Client: How does a nanobody grip a surface where greasy methionine, valine and leucine side chains lie among charged ones? It has to cover the nonpolar parts without stranding a charge away from water. My target is tRNA 2-thiouridine synthesizing protein A from Amorphus, or possibly one domain of it.

The target sequence: MLSTRDEDDKMSAGSPNGEETHLDLKGLKCPMPVLRLAKAIRSADEGARFRVEATDPMAKLDVAHFCNTKGHRLLESAEGEDGVLSFLVEAGGPTAEATD

The starting nanobody: QVQLVESGGGSVQAGGSLRLSCAASGNTLEDYATGWFRQAPGKEREGVAALYAEIGIAYYADSVKGRFTVSLDNAKNTVYLQMNSLKPEDTALYYCAAKPLYDGVTYLDLGPYVYWGQGTQVTVSA

Predicted structure:
């Protein structure tokens, strides 16, 4: 019986221990970065984290608005010297499950 | 597979308001980007508003920003265009359109839109 490991055998989607799904969305025009992020979140468990890279300046506003409207957490938002925007989004909320 | 029917057009004095409706059948608009387009006499059809309801984001032509609002009622499978502070230059035949979410990201361009309504006339008198 592996009782000390039962929690480790859980499906790891949405793990809070630093594991991130990376979405390279550079070159896409808004709203496509947010559409791709939304699609990825729909397939993931609550608490899953997504590192998003984008280059359209409007993504800064669109990602923030999306998270606020749909109940996800925007943990980080930064702009690098090369103009690449980076976001860390946590699929959030007690009831923020994607349903068709 | 989506059929779109516009309604709510009519005549109104400048400064007035109208609300256009676009009822859909055949598929839920929740899975589509939807848009409103208009064509004035002698002019090319132009984009007015687009709605990506799945992500809560809307786009507007500069000429209508602050005056027009697009929204979706999922329960009625209907897209609305609320038009306030109407001007004579808003006079046109207004079309509702829909496209799959991931096909073509061209802001308010007509090209990606696959399903079209027959249009509803809006006339704004001075």
């Amino acid at each position: 019986m592996l009782s000390t490991r039962d929690e480790d055998d859980k499906m790891s989607a949405g793990s809070p221990n630093g594991e991130e799904t990376h979405l390279d969305l550079k070159g896409l025009k808004c709203p496509m970065p947010v559409l791709r992020l939304a699609k990825a979140i729909r397939s993931a468990d609550e608490g899953a984290r997504f590192r998003v890279e984008a280059t359209d300046p409007m993504a800064k506003l669109d990602v923030a608005h999306f998270c606020n409207t749909k109940g996800h957490r925007l943990l980080e938002s930064a702009e690098g010297e090369d103009g690449v925007l980076s976001f860390l989004v946590e699929a959030g909320g007690p009831t923020a499950e994607a349903t068709d | 597979q989506v059929q779109l029917v516009e309604s709510g057009g009519g005549s109104v004095q400048a400064g007035g308001s109208l609300r256009l409706s676009c009822a859909a059948s055949g598929n839920t608009l929740e899975d589509y980007a939807t848009g409103w387009f208009r064509q004035a006499p002698g002019k090319e059809r132009e984009g007015v508003a687009a709605l990506y309801a799945e992500i809560g984001i809307a786009y507007y032509a500069d000429s209508v920003k602050g005056r027009f609002t697009v929204s979706l009622d999922n329960a009625k499978n209907t897209v609305y265009l609320q038009m306030n502070s109407l001007k004579p230059e808003d006079t046109a035949l207004y079309y509702c359109a829909a496209k799959p979410l991931y096909d073509g990201v061209t802001y308010l361009d007509l090209g990606p839109y696959v399903y079209w309504g027959q249009g509803t006339q809006v006339t704004v008198s001075a």

Consultant: The site is mostly helical, with some loop residues. Every structure and effect here reflects a computer model's assessment of the interface, not a measurement. Numbering is sequential along each chain, with no antibody scheme. Each variant is compared with the baseline, the best design so far.

Client: What does I55L, in the binder's CDR2, do?

Consultant: The variant is predicted to bind more weakly. I55 rests against the target's P31, V34, L35 and F66, whereas the leucine variant has no reliable placement. Leucine is equally greasy but branches farther from the backbone, so shape probably matters in this patch.

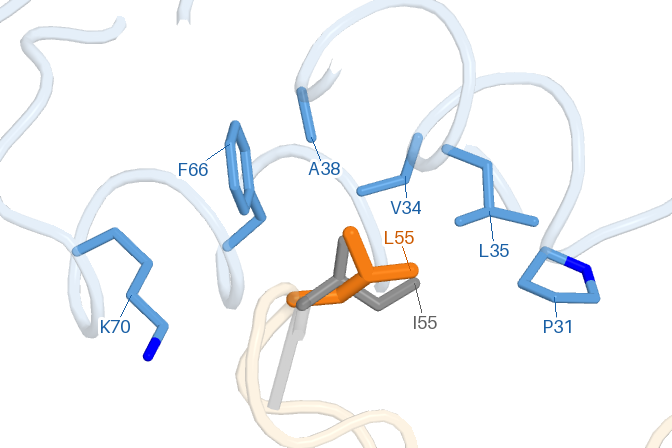
I55L near target P31, V34, L35 and F66, with the old side chain gray, the new one orange and target residues blue. Dashes in these pictures mark polar contacts in a single prediction; only those that persist from model to model count as bonds in the text.

Client: And Y59W, also in CDR2?

Consultant: It is predicted to destabilize the complex. The binder's Y59 hydrogen-bonds to the target's D62, and with tryptophan the docking becomes uncertain. The larger ring has no hydroxyl and presumably cannot offer its own donor in the same place.

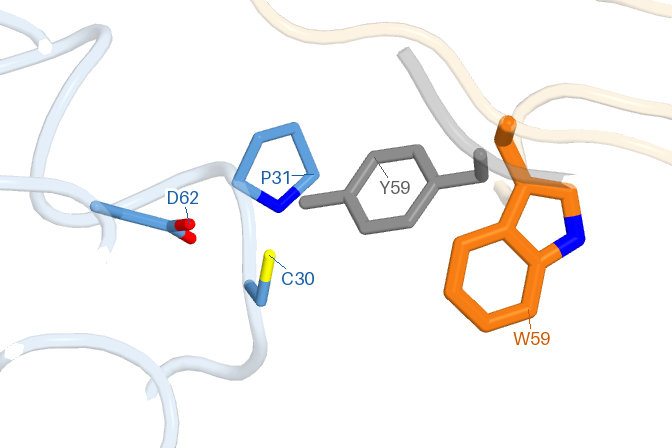
Y59W beside target C30, P31 and D62.

Client: What about P100N with Y107R, both in CDR3?

Consultant: Together they are computed to be favorable, and this becomes the baseline. Position 100 has no lasting target contact either way. Y107 has none either, but arginine forms a salt bridge with the target's D56 and lies against M58. The binder's I57 also gains contact with target V34. The charge pairing is a plausible cause, though neither substitution is tested alone.

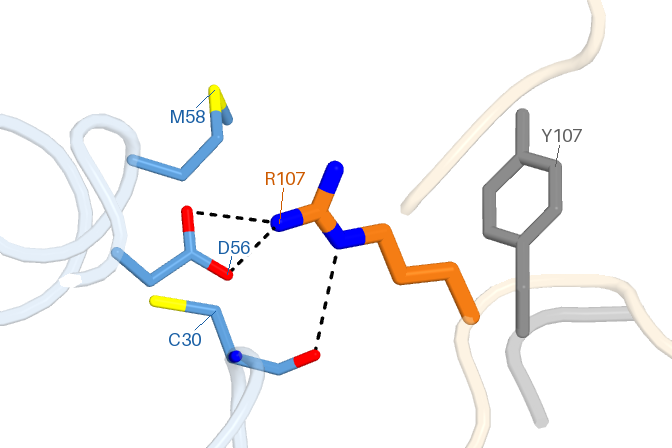
Y107R with target C30, D56 and M58.

Client: How does I55K fare?

Consultant: Much weaker binding is predicted. Isoleucine's contacts with the target's V34, L35 and F66 give way to an uncertain binding mode. Burying lysine's charge among those hydrocarbon side chains would probably be costly.

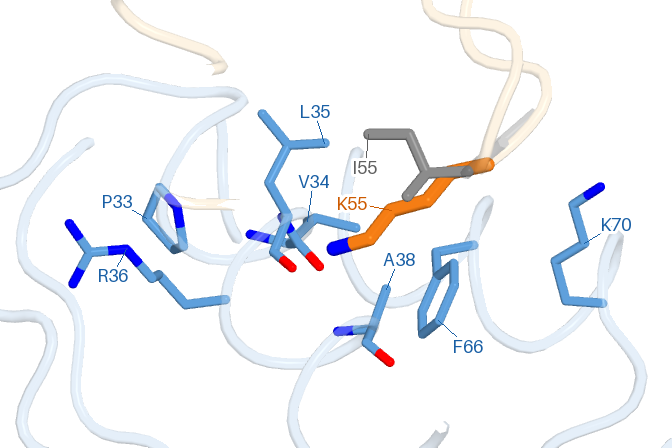
I55K laid onto the earlier design's pose, near target V34, L35 and F66.

Client: Suppose I55S comes with L101Y in CDR3?

Consultant: The pair is computed to be strongly unfavorable, and no dependable arrangement emerges. Small, polar serine would leave uncovered much of the patch that I55 fills, while L101 only grazes the target's L35 in the baseline. That suggests serine is the problem, but the tyrosine may contribute.

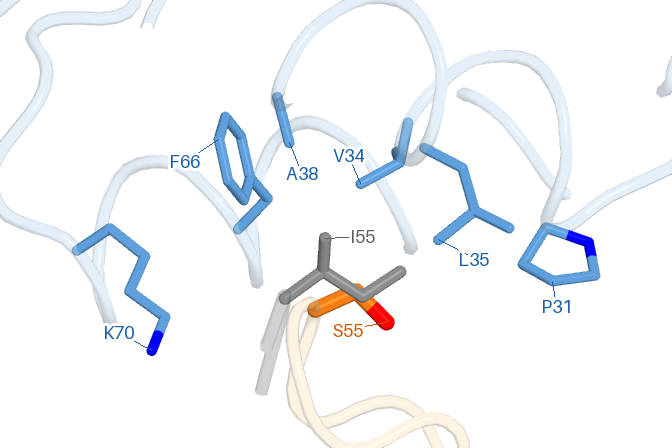
I55S near target V34, L35 and F66.

Client: What happens with I57V in CDR2?

Consultant: The variant is predicted to bind more weakly. I57 leans on the target's V34 and D62. Valine, one carbon shorter, loses V34 and only brushes D62, so reach seems to count.

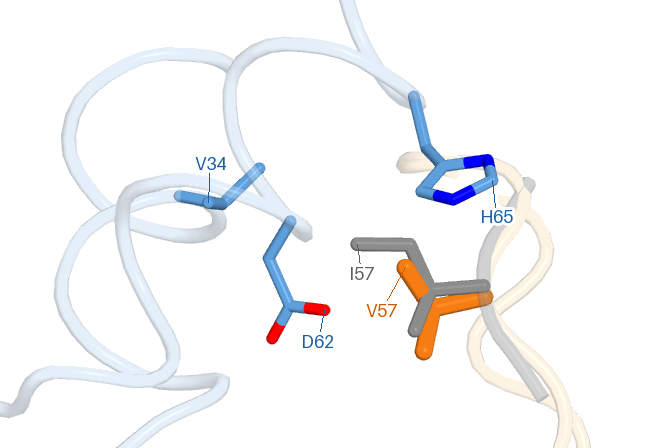
I57V with target V34, D62 and H65.

Client: And Y102W plus R107N in CDR3?

Consultant: That combination is predicted to destabilize the complex. Tryptophan keeps tyrosine's contacts with the target's L35 and K39 and adds R42. Neutral, shorter asparagine gives up the D56 salt bridge and the M58 contact, just skimming C30 and P31. The lost charge pair may outweigh the larger ring, although the two effects cannot be separated.

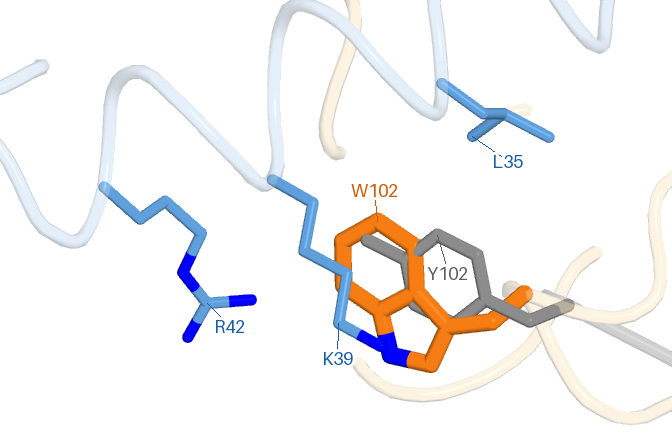
Y102W with target L35, K39 and R42.

Client: What does Y52R do in CDR2?

Consultant: It is computed to be very unfavorable. The ring of Y52 sits against the target's P31 and L35, and the model cannot settle on a position for the arginine variant. A flexible, charged chain is probably a poor substitute for a flat ring on that nonpolar surface.

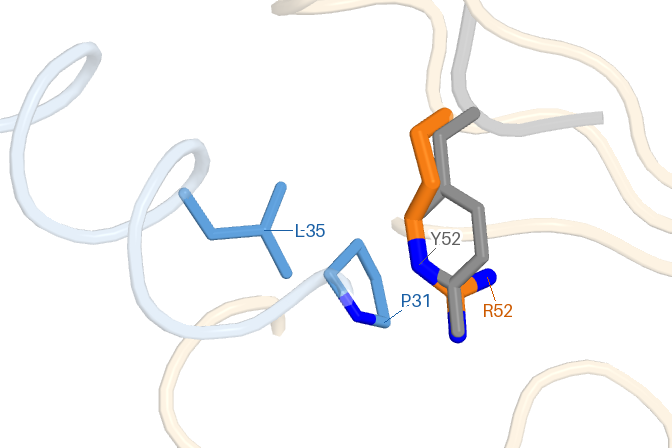
Y52R beside target P31 and L35.

Client: And I57A?

Consultant: Weaker binding is predicted. Alanine's lone methyl group keeps neither of isoleucine's contacts, with target V34 or D62. As with valine, the side chain appears too short.

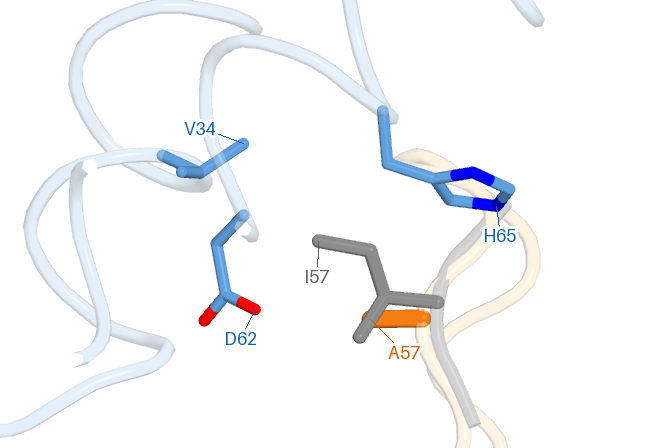
I57A near target V34, D62 and H65.

Client: What about Y52D?

Consultant: It is predicted to destabilize the complex greatly, leaving no trustworthy geometry. Aspartate offers little to cover the target's P31 and L35 in place of the ring. Since both charge signs fare badly, this spot seems to suit an uncharged side chain.

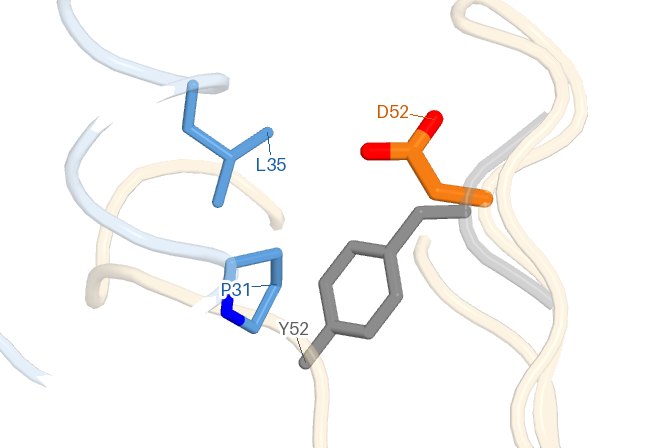
Y52D laid onto the earlier design's pose, beside target P31 and L35.

Client: How does V105Y in CDR3 turn out?

Consultant: The substitution is computed to be unfavorable. Valine nestles against the target's P31 and M32. Tyrosine keeps M32 but trades P31 for K29, perhaps because it is too bulky to sit where valine does.

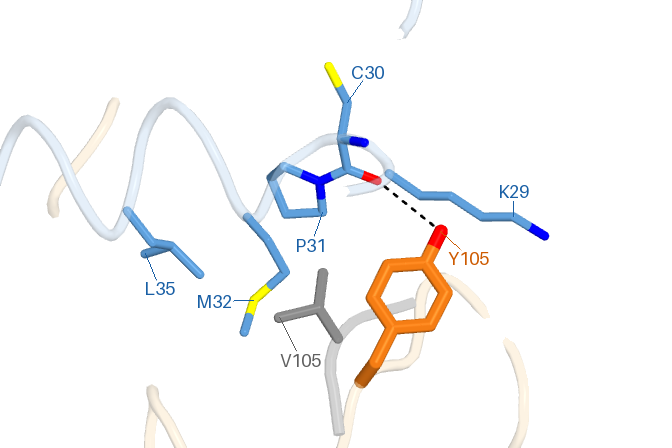
V105Y with target K29, P31 and M32.

Client: And I57L?

Consultant: Predicted binding is essentially unchanged, so the baseline keeps isoleucine. Leucine preserves the contacts with target V34 and D62 and adds H65, with no evident benefit. Unlike position 55, this one seems to care more about length than branching.

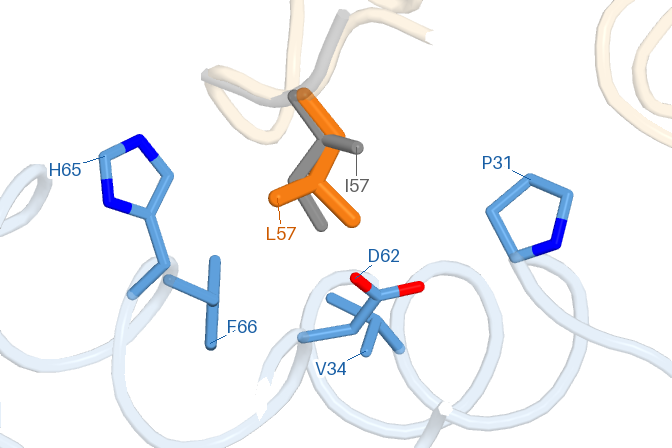
I57L with target V34, D62 and H65.

Client: What of Y52L together with Y102Q?

Consultant: This variant is predicted to bind far more weakly, and its placement is unresolved. Both rings that flank the target's L35 are gone, with Y52 also covering P31 and Y102 also meeting K39. Losing those broad surfaces is a likely cause, but the blame cannot be divided.

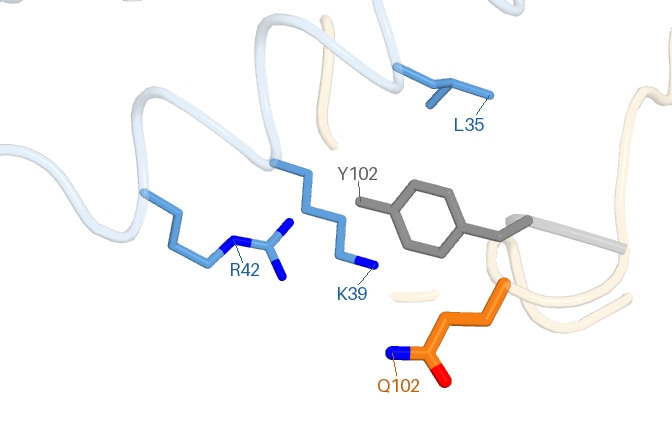
Y102Q near target L35, K39 and R42.

Client: And Y52Q with I55G?

Consultant: They are predicted to destabilize the complex severely, with no convincing docked structure. Glutamine puts a polar amide where the ring meets the target's P31 and L35, and glycine has no side chain for V34, L35 and F66. Either could be enough to undo the hydrophobic center.

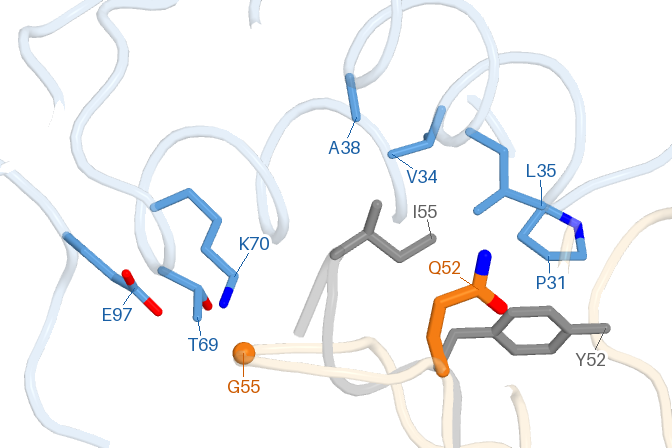
I55G and Y52Q laid onto the earlier design's pose, near target P31, V34 and L35.

Client: What does Y113D in CDR3 do?

Consultant: The variant is predicted to bind more tightly and becomes the baseline. Neither residue at 113 makes a persistent target contact. Elsewhere, the binder's R107 gains a backbone-to-backbone hydrogen bond with the target's C30, while Y52 loses touch with L35. The effect may be indirect, through a shift in how CDR3 sits.

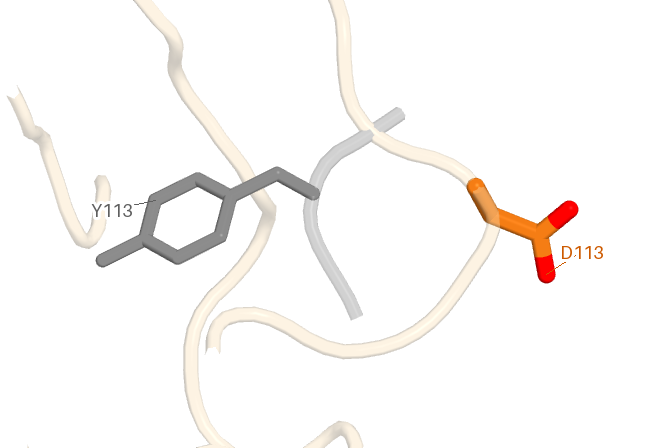
Y113D, with the old binder laid onto the new pose and no target residue close enough to draw.

Client: How about Y52F with P112G in CDR3?

Consultant: The pair is computed to be highly unfavorable. Phenylalanine keeps the target's P31 and regains L35, and position 112 stays clear of the target, so the contacts do not explain it. The missing hydroxyl could matter, or glycine could loosen a loop that proline stiffens.

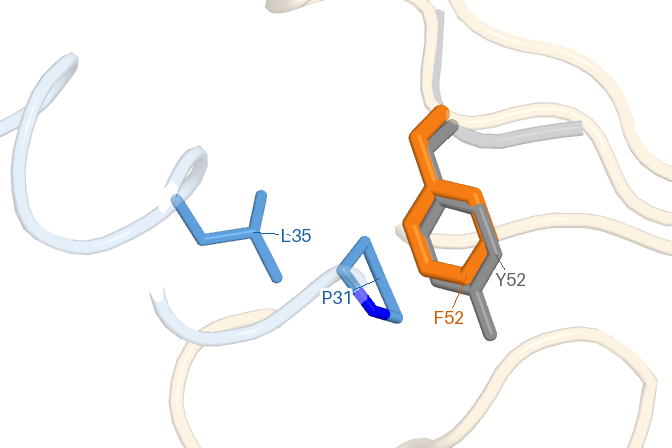
Y52F beside target P31 and L35.

Client: And Y52F with R107K?

Consultant: Far weaker binding is predicted. Phenylalanine again meets the target's P31 and L35. Lysine touches C30 but loses the backbone hydrogen bond there, the D56 salt bridge and the M58 contact. Positive charge alone may not replace arginine's longer reach and forked tip. Still, both Y52F variants fall sharply, so that substitution is also suspect.

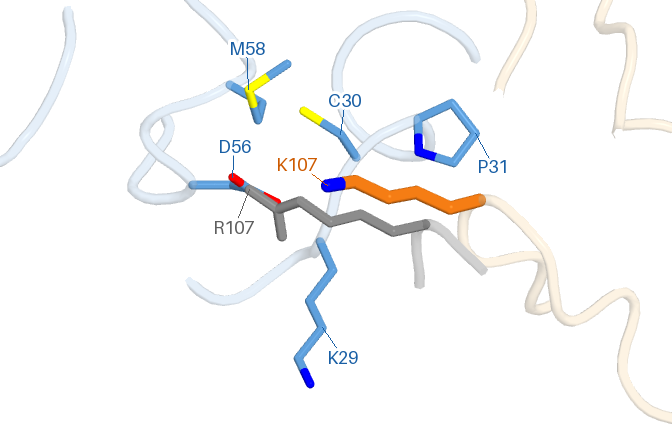
R107K with target C30, D56 and M58.

Client: What happens with L101N in CDR3?

Consultant: It is predicted to stabilize the complex, and it joins the baseline. Leucine touches the target's L35, while asparagine makes no consistent contact, so the gain is not explained by contacts. A polar side chain may simply suit this part of the loop better.

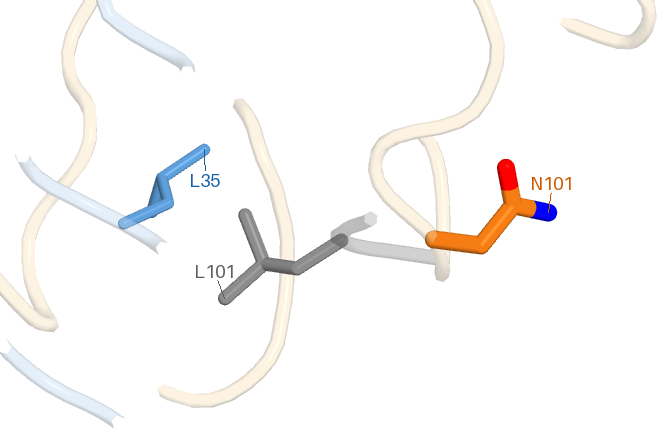
L101N near target L35.

Client: And Y59T?

Consultant: The variant is predicted to bind much more weakly. Y59 lies against the target's C30, P31 and D62 and hydrogen-bonds to D62. Threonine keeps none of this, its hydroxyl probably falling short. The binder's Y102 picks up target M32, but R107 loses its D56 salt bridge, so the disturbance seems to spread.

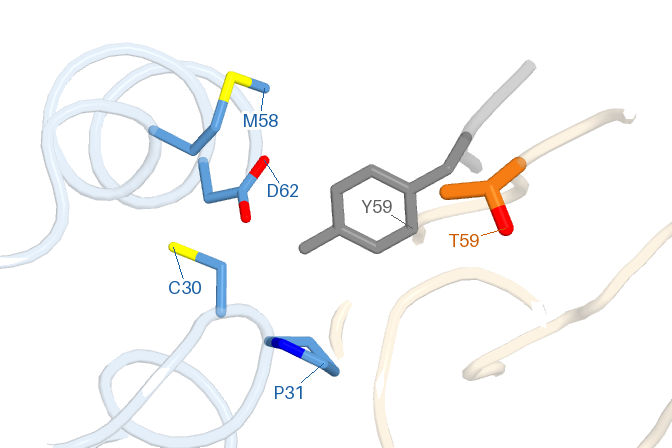
Y59T with target C30, P31, M58 and D62.

Client: Which design comes out best overall?

Consultant: The one carrying P100N, L101N, Y107R and Y113D, all in CDR3. It is predicted to bind far more tightly than the start, with a confidently modelled interface.

Its sequence: QVQLVESGGGSVQAGGSLRLSCAASGNTLEDYATGWFRQAPGKEREGVAALYAEIGIAYYADSVKGRFTVSLDNAKNTVYLQMNSLKPEDTALYYCAAKNNYDGVTRLDLGPDVYWGQGTQVTVSA

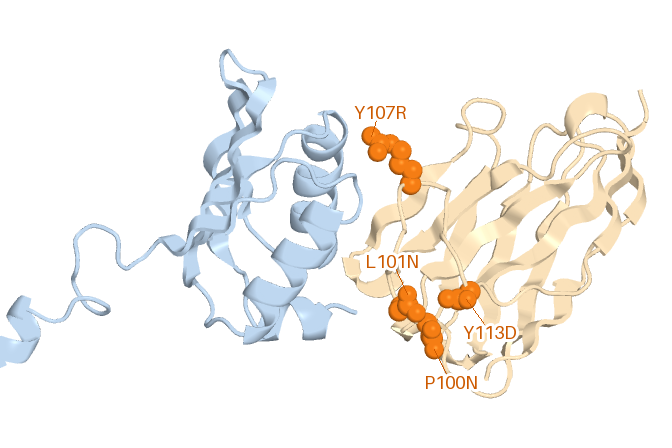
The final complex, with the target pale blue, the binder pale orange and side chains that differ from the start as orange spheres.

Client: So what does this target want from a binder?

Consultant: The predictions favor a closely fitted CDR2. That means isoleucine at 55 against the target's V34, L35 and F66, tyrosine at 52 on P31, and tyrosine at 59 reaching D62 with its hydroxyl. Position 57 needs the length of isoleucine or leucine. The binder's E54 pairs with target R42, and its G56 backbone bonds to H65, though neither is varied.

In CDR3, they favor compact valine at 105 on the target's P31, and arginine at 107 pairing with D56 while its backbone bonds to C30. Y102 covers target L35, but is never changed alone. Polar residues at 101 and 113 are computed to help without steady contacts of their own. The changes to avoid are charge at 52 or 55, shorter side chains at 57 or 59, and bulkier ones at 59 or 105.